Reading substitutions in a minibinder for an OsmC family peroxiredoxin

The target is an OsmC family peroxiredoxin from Chloroflexota.

Target sequence: MSNVALKWTGEDSQLFIGRDSFGHVVLSGSWPKDDPNWQEWKALKPSDLLLLSLASCSGYDVVMILGRQRQKLTNLYINVEGKQASEPPYQFTDIHMHYILEGEDLDESKVARAIQLSEERYCSVAATIRGVAKITHSYEIK

Starting binder sequence: NEEFENVEEFSSHAYDALYSDMDPEEALEIVNEYIQYVKEEGLSEEEEEEALEEGYEMQRELLEMLKEQ

The predicted pose of the binder on its target:
């Protein structure tokens, strides 16, 4: 069972301090609403945390699967782009994950399969959000 | 004998079966062969325990797949 906590940092603040189930700390920020000079989020944007959780969950699966198949993966980068609805509550409608992999003699069919297995079977975050957002993926091996 | 040089090589072969499009019953046969290989390889107690735990995990996953059919 996962148990996380979030605490608002107080009056005149747009920041929250969170902890995961193991006590690791994260700083997230709310959307600024009344500051005409606002130019950027002060901490992790809440909707971006969802995209990062998806990439982390899927990336873990891919690294683990390829490692178990003795594929010599030396680098993995995942770029995630999310498209949101134009009206409140602005839910994600489309999420695309682009995997960039480097390694020695990687088997492309095993790479493609690992990504597929993560989305279809192992990634709990993908399974959780799939009914609301369409998730697509692509990859390249450098 | 599948001509594997060591436990890690056979383990990788078993994972290849687990992660393939192979019928789960066929993959289970390969995993069971891996488990038997580990028992017969004469490994240290610690090495054997780790390898068997891995094999039983693969077996458990395949049995779950078969229950869903």
């Amino acid at each position: 069972m996962s148990n996380v906590a979030l605490k608002w940092t107080g009056e005149d603040s747009q920041l929250f301090i969170g902890r995961d189930s193991f006590g690791h700390v994260v700083l997230s920020g709310s959307w600024p609403k009344d500051d005409p000079n606002w130019q950027e989020w002060k901490a992790l944007k809440p909707s971006d945390l969802l995209l990062l959780s998806l990439a982390s969950c899927s990336g873990y699966d891919v690294v683990m699967i390829l490692g178990r198949q003795r594929q010599k993966l030396t680098n993995l980068y995942i770029n995630v782009e999310g498209k949101q609805a134009s009206e409140p509550p602005y839910q994600f409608t489309d999420i695309h994950m682009h995997y960039i992999l480097e390694g020695e003699d990687l088997d492309e069919s095993k790479v493609a399969r690992a990504i597929q297995l993560s989305e279809e079977r192992y990634c709990s975050v993908a399974a959780t959000i799939r009914g609301v957002a369409k998730i697509t993926h692509s990859y390249e091996i450098k | 004998n599948e001509e594997f040089e060591n436990v890690e090589e056979f383990s990788s072969h078993a994972y290849d079966a687990l992660y393939s499009d192979m019928d789960p019953e066929e993959a289970l046969e390969i995993v069971n062969e891996y488990i038997q290989y580990v028992k017969e390889e004469g490994l240290s107690e610690e090495e054997e325990e780790e390898a068997l735990e891995e094999g039983y995990e693969m077996q458990r996953e395949l049995l779950e797949m078969l229950k869903e059919q």

Every structure and binding effect described here is a computational prediction, not a measurement.

Is the binder's Y19D mutant predicted to bind more strongly or more weakly than the starting design?

Prediction: Far more weakly. Tyr19, in the binder's first helix, packs against the target's Ile65, Arg68, Gln69, Leu117 and Tyr122. It also hydrogen bonds to Arg68 and makes a backbone hydrogen bond with Arg113. With aspartate there, no reliable binding arrangement emerges. A short, charged side chain probably cannot fill this partly hydrophobic site. The starting design remains the current lead.

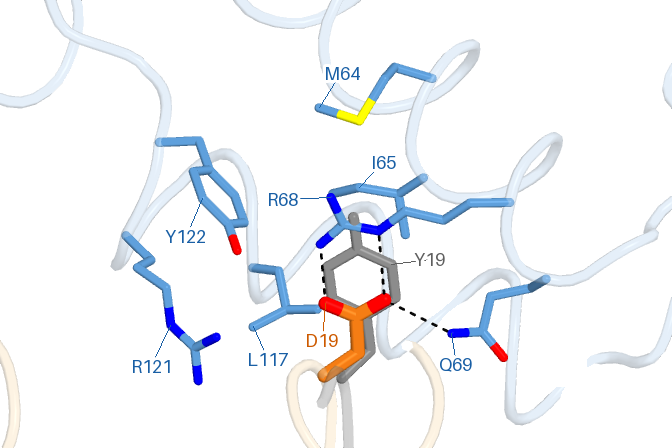
Y19D near the target's Ile65, Arg68, Gln69, Leu117 and Tyr122, with the old side chain gray, the new one orange and target residues blue. Throughout, dashed lines are the polar contacts of just the one model drawn; some don't hold up in repeat predictions, and the text doesn't count them.

Will Y15W let the binder engage the target more strongly?

Prediction: Yes, more strongly. Tyr15, also in the first helix, both packs against the target's Arg68 and hydrogen bonds to it. Tryptophan keeps only the packing, but its broader ring may offer arginine a better surface. Two salt bridges also appear, from the binder's Glu57 to the target's Arg68 and from the binder's Glu68 to the target's Arg121. This mutant becomes the current lead.

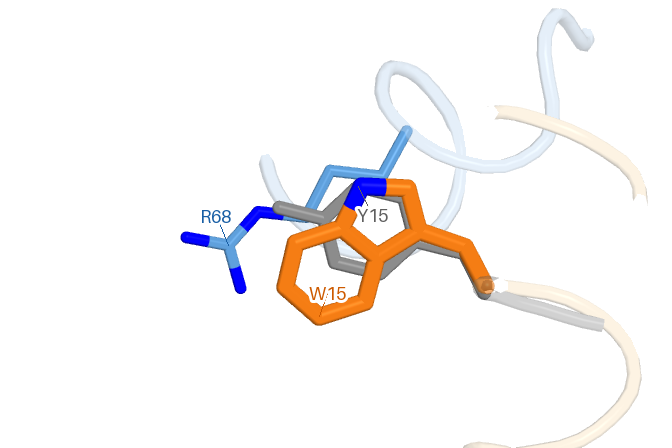
Y15W beside the target's Arg68.

Does D16H sacrifice binding strength?

Prediction: Yes, a great deal of it. In the current lead, Asp16 of the first helix hydrogen bonds to the target's Gln69 and forms a salt bridge with its Lys110. The histidine mutant has no dependable placement on the target. Histidine is bulkier and lacks the negative charge, so losing the pairing with lysine is a likely cause. Asp16 stays.

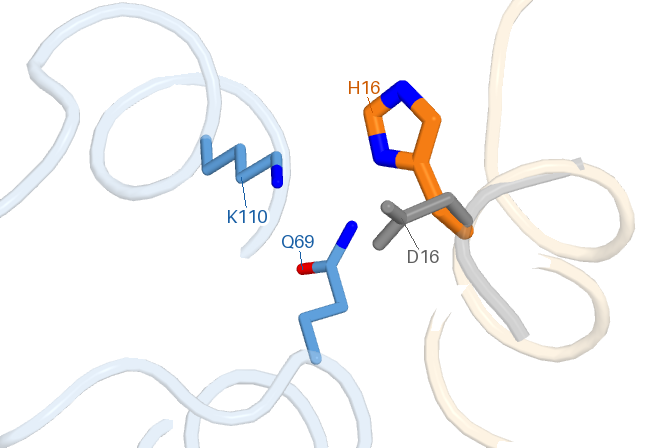
D16H laid onto the earlier design's pose, with the target's Gln69 and Lys110.

What is the call on Y19L: keep, cut or indifferent?

Prediction: Cut; binding worsens sharply. Leucine is hydrophobic, which might seem to suit the target's Ile65 and Leu117, yet the mutant finds no convincing way to dock. It has neither tyrosine's long, flat ring nor the hydroxyl available for bonding to the target's Arg68. Hydrophobic character alone appears insufficient here.

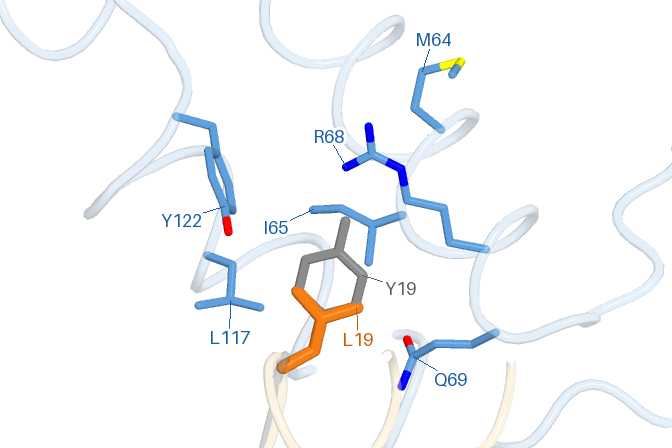
Y19L among the target's Ile65, Arg68, Gln69, Leu117 and Tyr122.

Which word fits the expected binding of Y19E+M65Q: stronger or weaker?

Prediction: Weaker, by a wide margin. The pair replaces both Tyr19 and the binder's Met65, which lies in the third helix and packs against the target's Arg121. The resulting complex is too uncertain to assign contacts. Given the other substitutions at position 19, glutamate is the likelier cause, but the effect of M65Q cannot be separated. Neither is carried forward.

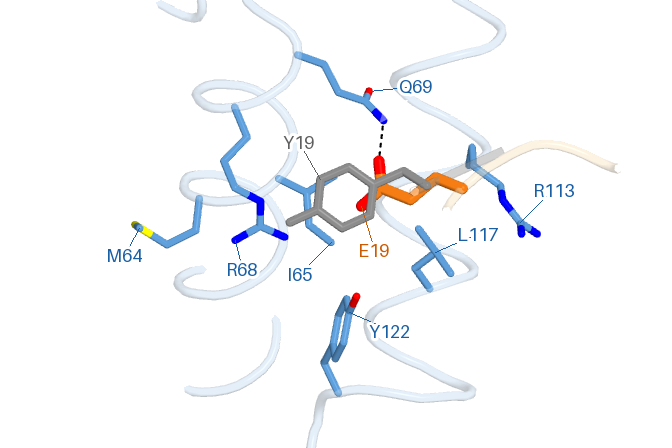
The Y19E substitution of this pair, near the target's Ile65, Arg68, Gln69, Arg113, Leu117 and Tyr122.

Will E8D give the binder a firmer hold on the target?

Prediction: No, about the same hold. Glu8, early in the first helix, only grazes Arg70 in a target loop. The shorter aspartate packs against that arginine and forms a salt bridge with it, yet brings no clear gain. Perhaps water competes for these charges and leaves the pairing worth little. The current lead keeps Glu8.

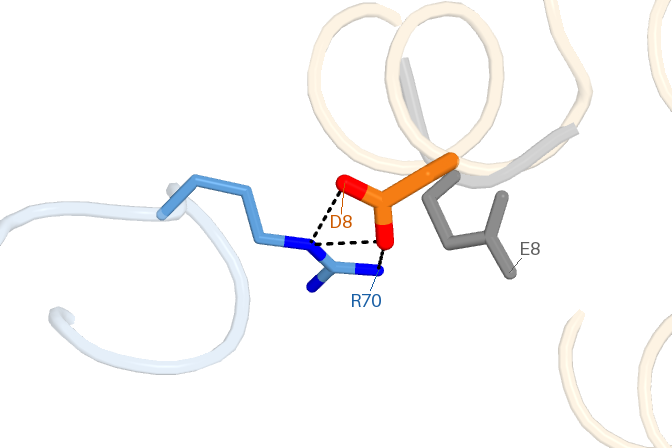
E8D next to the target's Arg70.

Does Y19H come at a cost in binding strength?

Prediction: Yes, a heavy one. Histidine offers an aromatic ring and can hydrogen bond, but the mutant settles into no trustworthy position. Its ring is smaller and more polar than tyrosine's, and probably cannot cover the target's Ile65 and Leu117 while also reaching Arg68. Tyr19 stays.

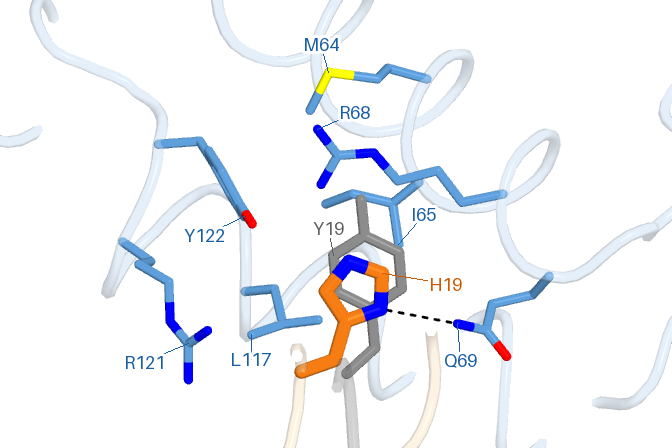
Y19H with the target's Ile65, Arg68, Gln69, Leu117, Arg121 and Tyr122.

Keep, cut or indifferent: how should E8R+E68Q be judged?

Prediction: Indifferent; binding is essentially flat. The binder's new Arg8 puts a positive charge near the target's Arg70, while Gln68 in the binder's third helix gives up the salt bridge to the target's Arg121. Both look unfavorable, but the binder's Glu5 picks up a salt bridge with Arg70, which may compensate. These charge pairings seem adaptable. The current lead is unchanged.

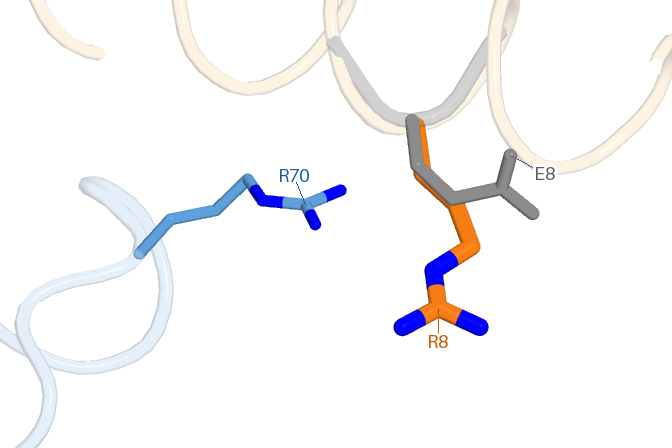
The E8R substitution of this pair, beside the target's Arg70.

Is stronger or weaker the better description of binding for E9D+D16F?

Prediction: Weaker, and greatly so. Glu9 in the binder's first helix has only a glancing contact with the target's Arg70, whereas Asp16 bonds to the target's Gln69 and Lys110. The double mutant yields no credible complex. Phenylalanine can make neither of those polar bonds, and the result echoes D16H, although a contribution from E9D cannot be excluded. Both are dropped.

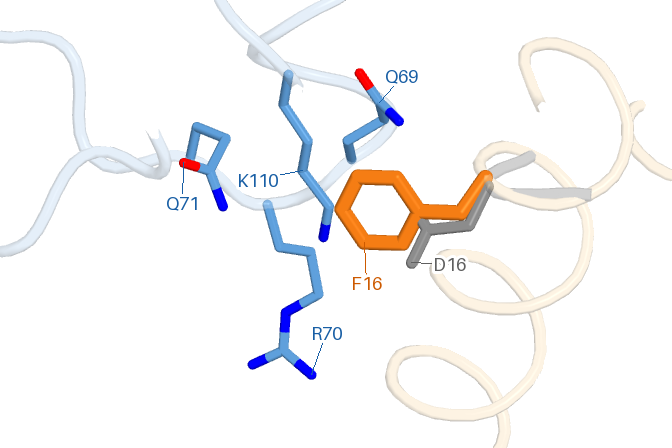
The D16F substitution of this pair laid onto the earlier design's pose, with the target's Gln69, Arg70, Gln71 and Lys110.

Will Y19F let the binder grip the target more tightly?

Prediction: No, much less tightly. Phenylalanine preserves the packing against the target's Ile65, Arg68, Gln69, Leu117 and Tyr122, along with the backbone hydrogen bond to Arg113. What disappears is the hydrogen bond to Arg68, and a new salt bridge to that arginine from the binder's Glu54 does not make up the difference. Since the two side chains differ only by a hydroxyl, that group appears crucial. Tyrosine is retained.

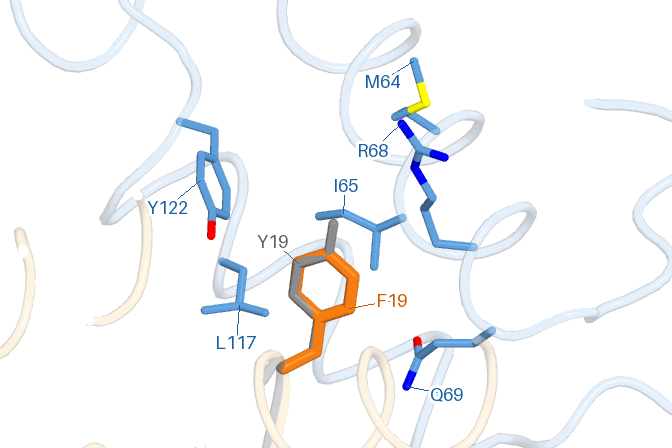
Y19F against the target's Ile65, Arg68, Gln69, Leu117 and Tyr122.

Does S11A give up any binding strength?

Prediction: No, strength improves. Ser11 in the first helix has no lasting contact with the target, and alanine only brushes the target's Arg70. Elsewhere, the binder's Glu54 pairs with Arg70 and its Glu61 with the target's Arg68, while its Glu68 loses the salt bridge to Arg121. Alanine favors helices more than serine does, so the benefit may come from a steadier helix or a small shift in seating. S11A joins Y15W in the current lead.

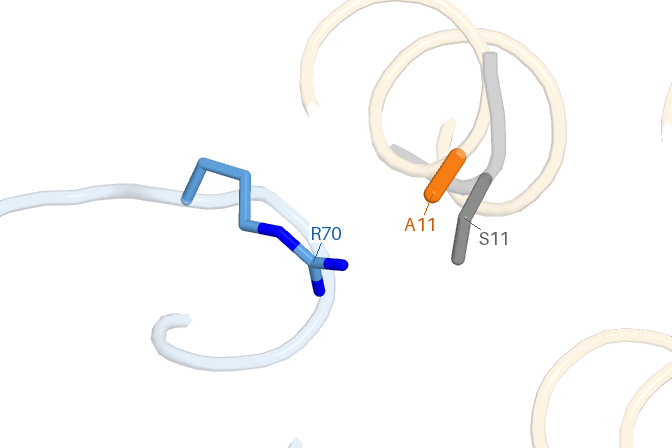
S11A near the target's Arg70.

What is the verdict on E54D: keep, cut or indifferent?

Prediction: Cut; binding worsens. Glu54 in the third helix forms a salt bridge with the target's Arg70. Aspartate has the same charge but is one carbon shorter and makes no consistent contact, which suggests that reach matters. The binder also loses salt bridges from Glu8 to Arg70 and from Glu61 to the target's Arg68, plus a hydrogen bond from Ser12 to the backbone of the target's Gln69. Its Glu68 regains the bridge to Arg121, but that is not enough.

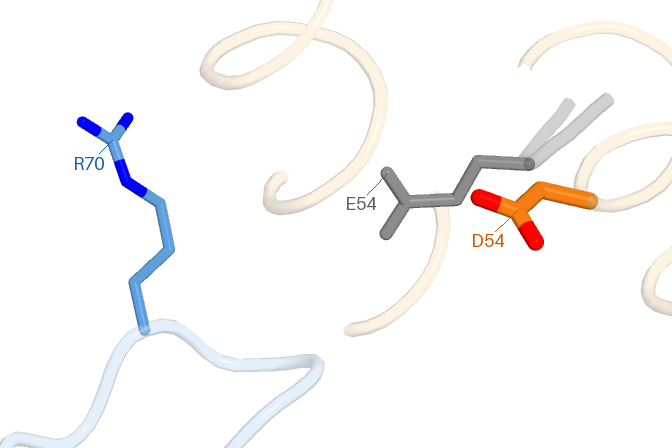
E54D beside the target's Arg70.

Should W15Q+Y19F be expected to bind more strongly or more weakly?

Prediction: Much more weakly. Both binder rings pack against the target's Arg68 in the current lead. This pair removes one ring and takes the hydroxyl off the other, and no well-defined complex remains. Y19F alone was already very damaging in an earlier lead but still docked, so losing tryptophan may add to the harm. Trp15 and Tyr19 stay.

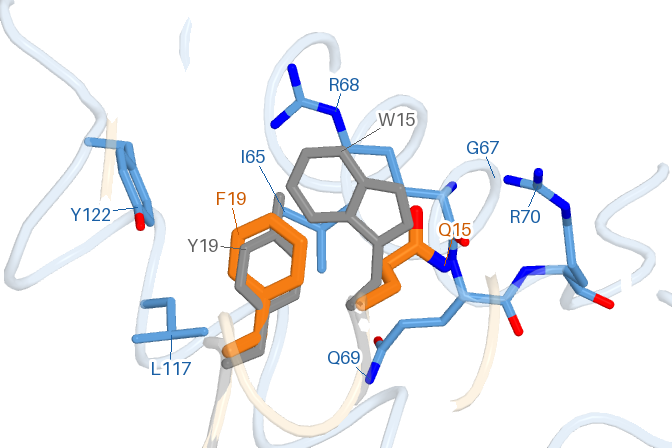
W15Q+Y19F laid onto the earlier design's pose, with the target's Ile65, Arg68, Gln69, Arg70, Leu117 and Tyr122.

Will S12A+E64Q strengthen the binder's engagement with the target?

Prediction: Yes, it strengthens. Ser12 in the first helix hydrogen bonds to the backbone of the target's Gln69 and packs against Arg70; alanine loses the bond but packs against both residues. In the third helix, Glu64 has no stable target contact, and glutamine just reaches the target's Arg121. The binder's Glu61 switches its salt bridge from the target's Arg68 to Arg121, which the binder's Glu68 now pairs with too. Snugger packing or rearranged charges could explain the gain, and neither substitution is tested alone. Both enter the current lead.

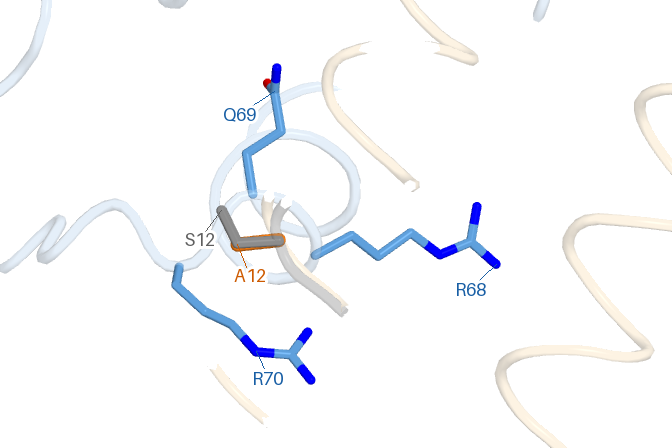
The S12A substitution of this pair, with the target's Arg68, Gln69 and Arg70.

Does I35F sacrifice binding strength?

Prediction: Yes, severely. Position 35 lies in the binder's second helix, and neither isoleucine nor phenylalanine holds a contact with the target. Even so, the backbone hydrogen bond between the binder's Ser20 and the target's Arg113 disappears. The contacts do little to explain so large a loss; the bulkier ring may disturb how the binder's helices fit together. Ile35 stays.

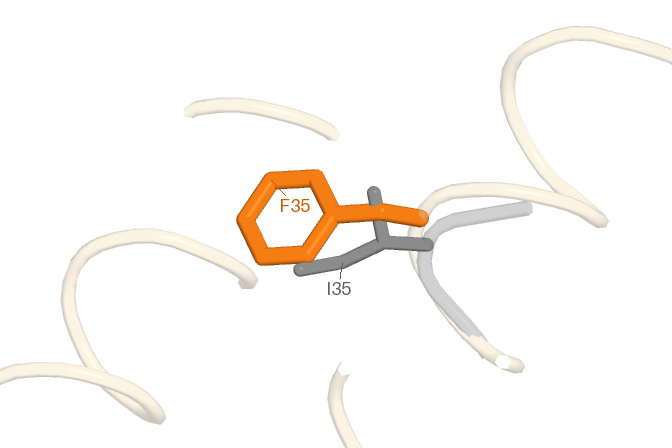
I35F, with no target residue close enough to be drawn.

Keep, cut or indifferent: where does V31I fall?

Prediction: Cut; binding worsens greatly. This second-helix position also makes no regular target contact, before or after. Yet the binder's Ser20 again loses its bond to the target's Arg113. The binder's Glu61 also stops packing against the target's Tyr122 and trades its salt bridge with Arg121 for one with Arg68. One added carbon may be enough to shift the helices that face the target. Val31 stays.

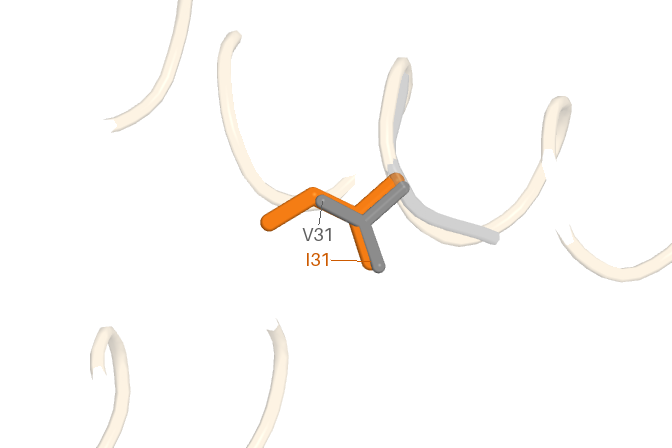
V31I, which has no target residue near enough to be shown.

The best design overall carries S11A+S12A+Y15W+E64Q. It is predicted to bind far better than the starting design, with a confidently modelled interface.

Final binder sequence: NEEFENVEEFAAHAWDALYSDMDPEEALEIVNEYIQYVKEEGLSEEEEEEALEEGYEMQRELLQMLKEQ

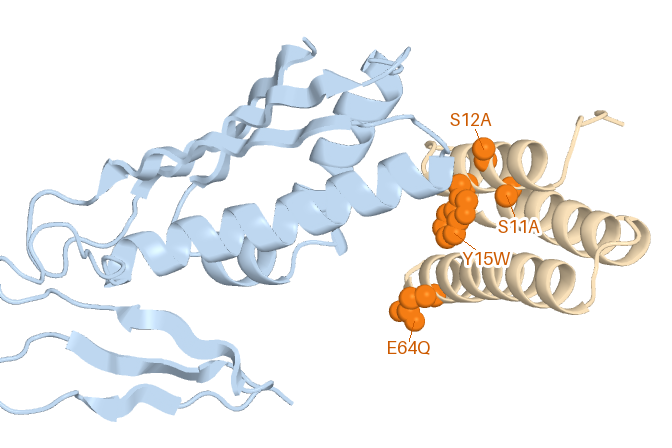
The whole final complex, with the target pale blue, the binder pale orange and the side chains that differ from the start as orange spheres.

For this target, the predictions favor a binder built around tyrosine at position 19. Its ring packs among the target's Ile65, Arg68, Gln69, Leu117 and Tyr122, and its hydroxyl bonds to Arg68; even phenylalanine is a poor replacement. They also favor aspartate at binder position 16, facing Gln69 and Lys110, and tryptophan at 15, lying against Arg68. Alanine suits position 11 near the target's Arg70, and alanine at 12 is supported only together with glutamine at 64.

Around these residues, the modelled interface answers the target's arginines with binder glutamates: Glu8 and Glu54 for Arg70, Glu57 for Arg68, and Glu61 and Glu68 for Arg121. The binder's Glu61 also packs against and hydrogen bonds to the target's Tyr122, and the Ser20 loop holds a backbone hydrogen bond with the target's Arg113. Binder positions 8 and 68 appear forgiving. The predictions argue against replacing Tyr19, putting a ring in place of Asp16, shortening Glu54, or enlarging Val31 or Ile35, even though those last two sit away from the target.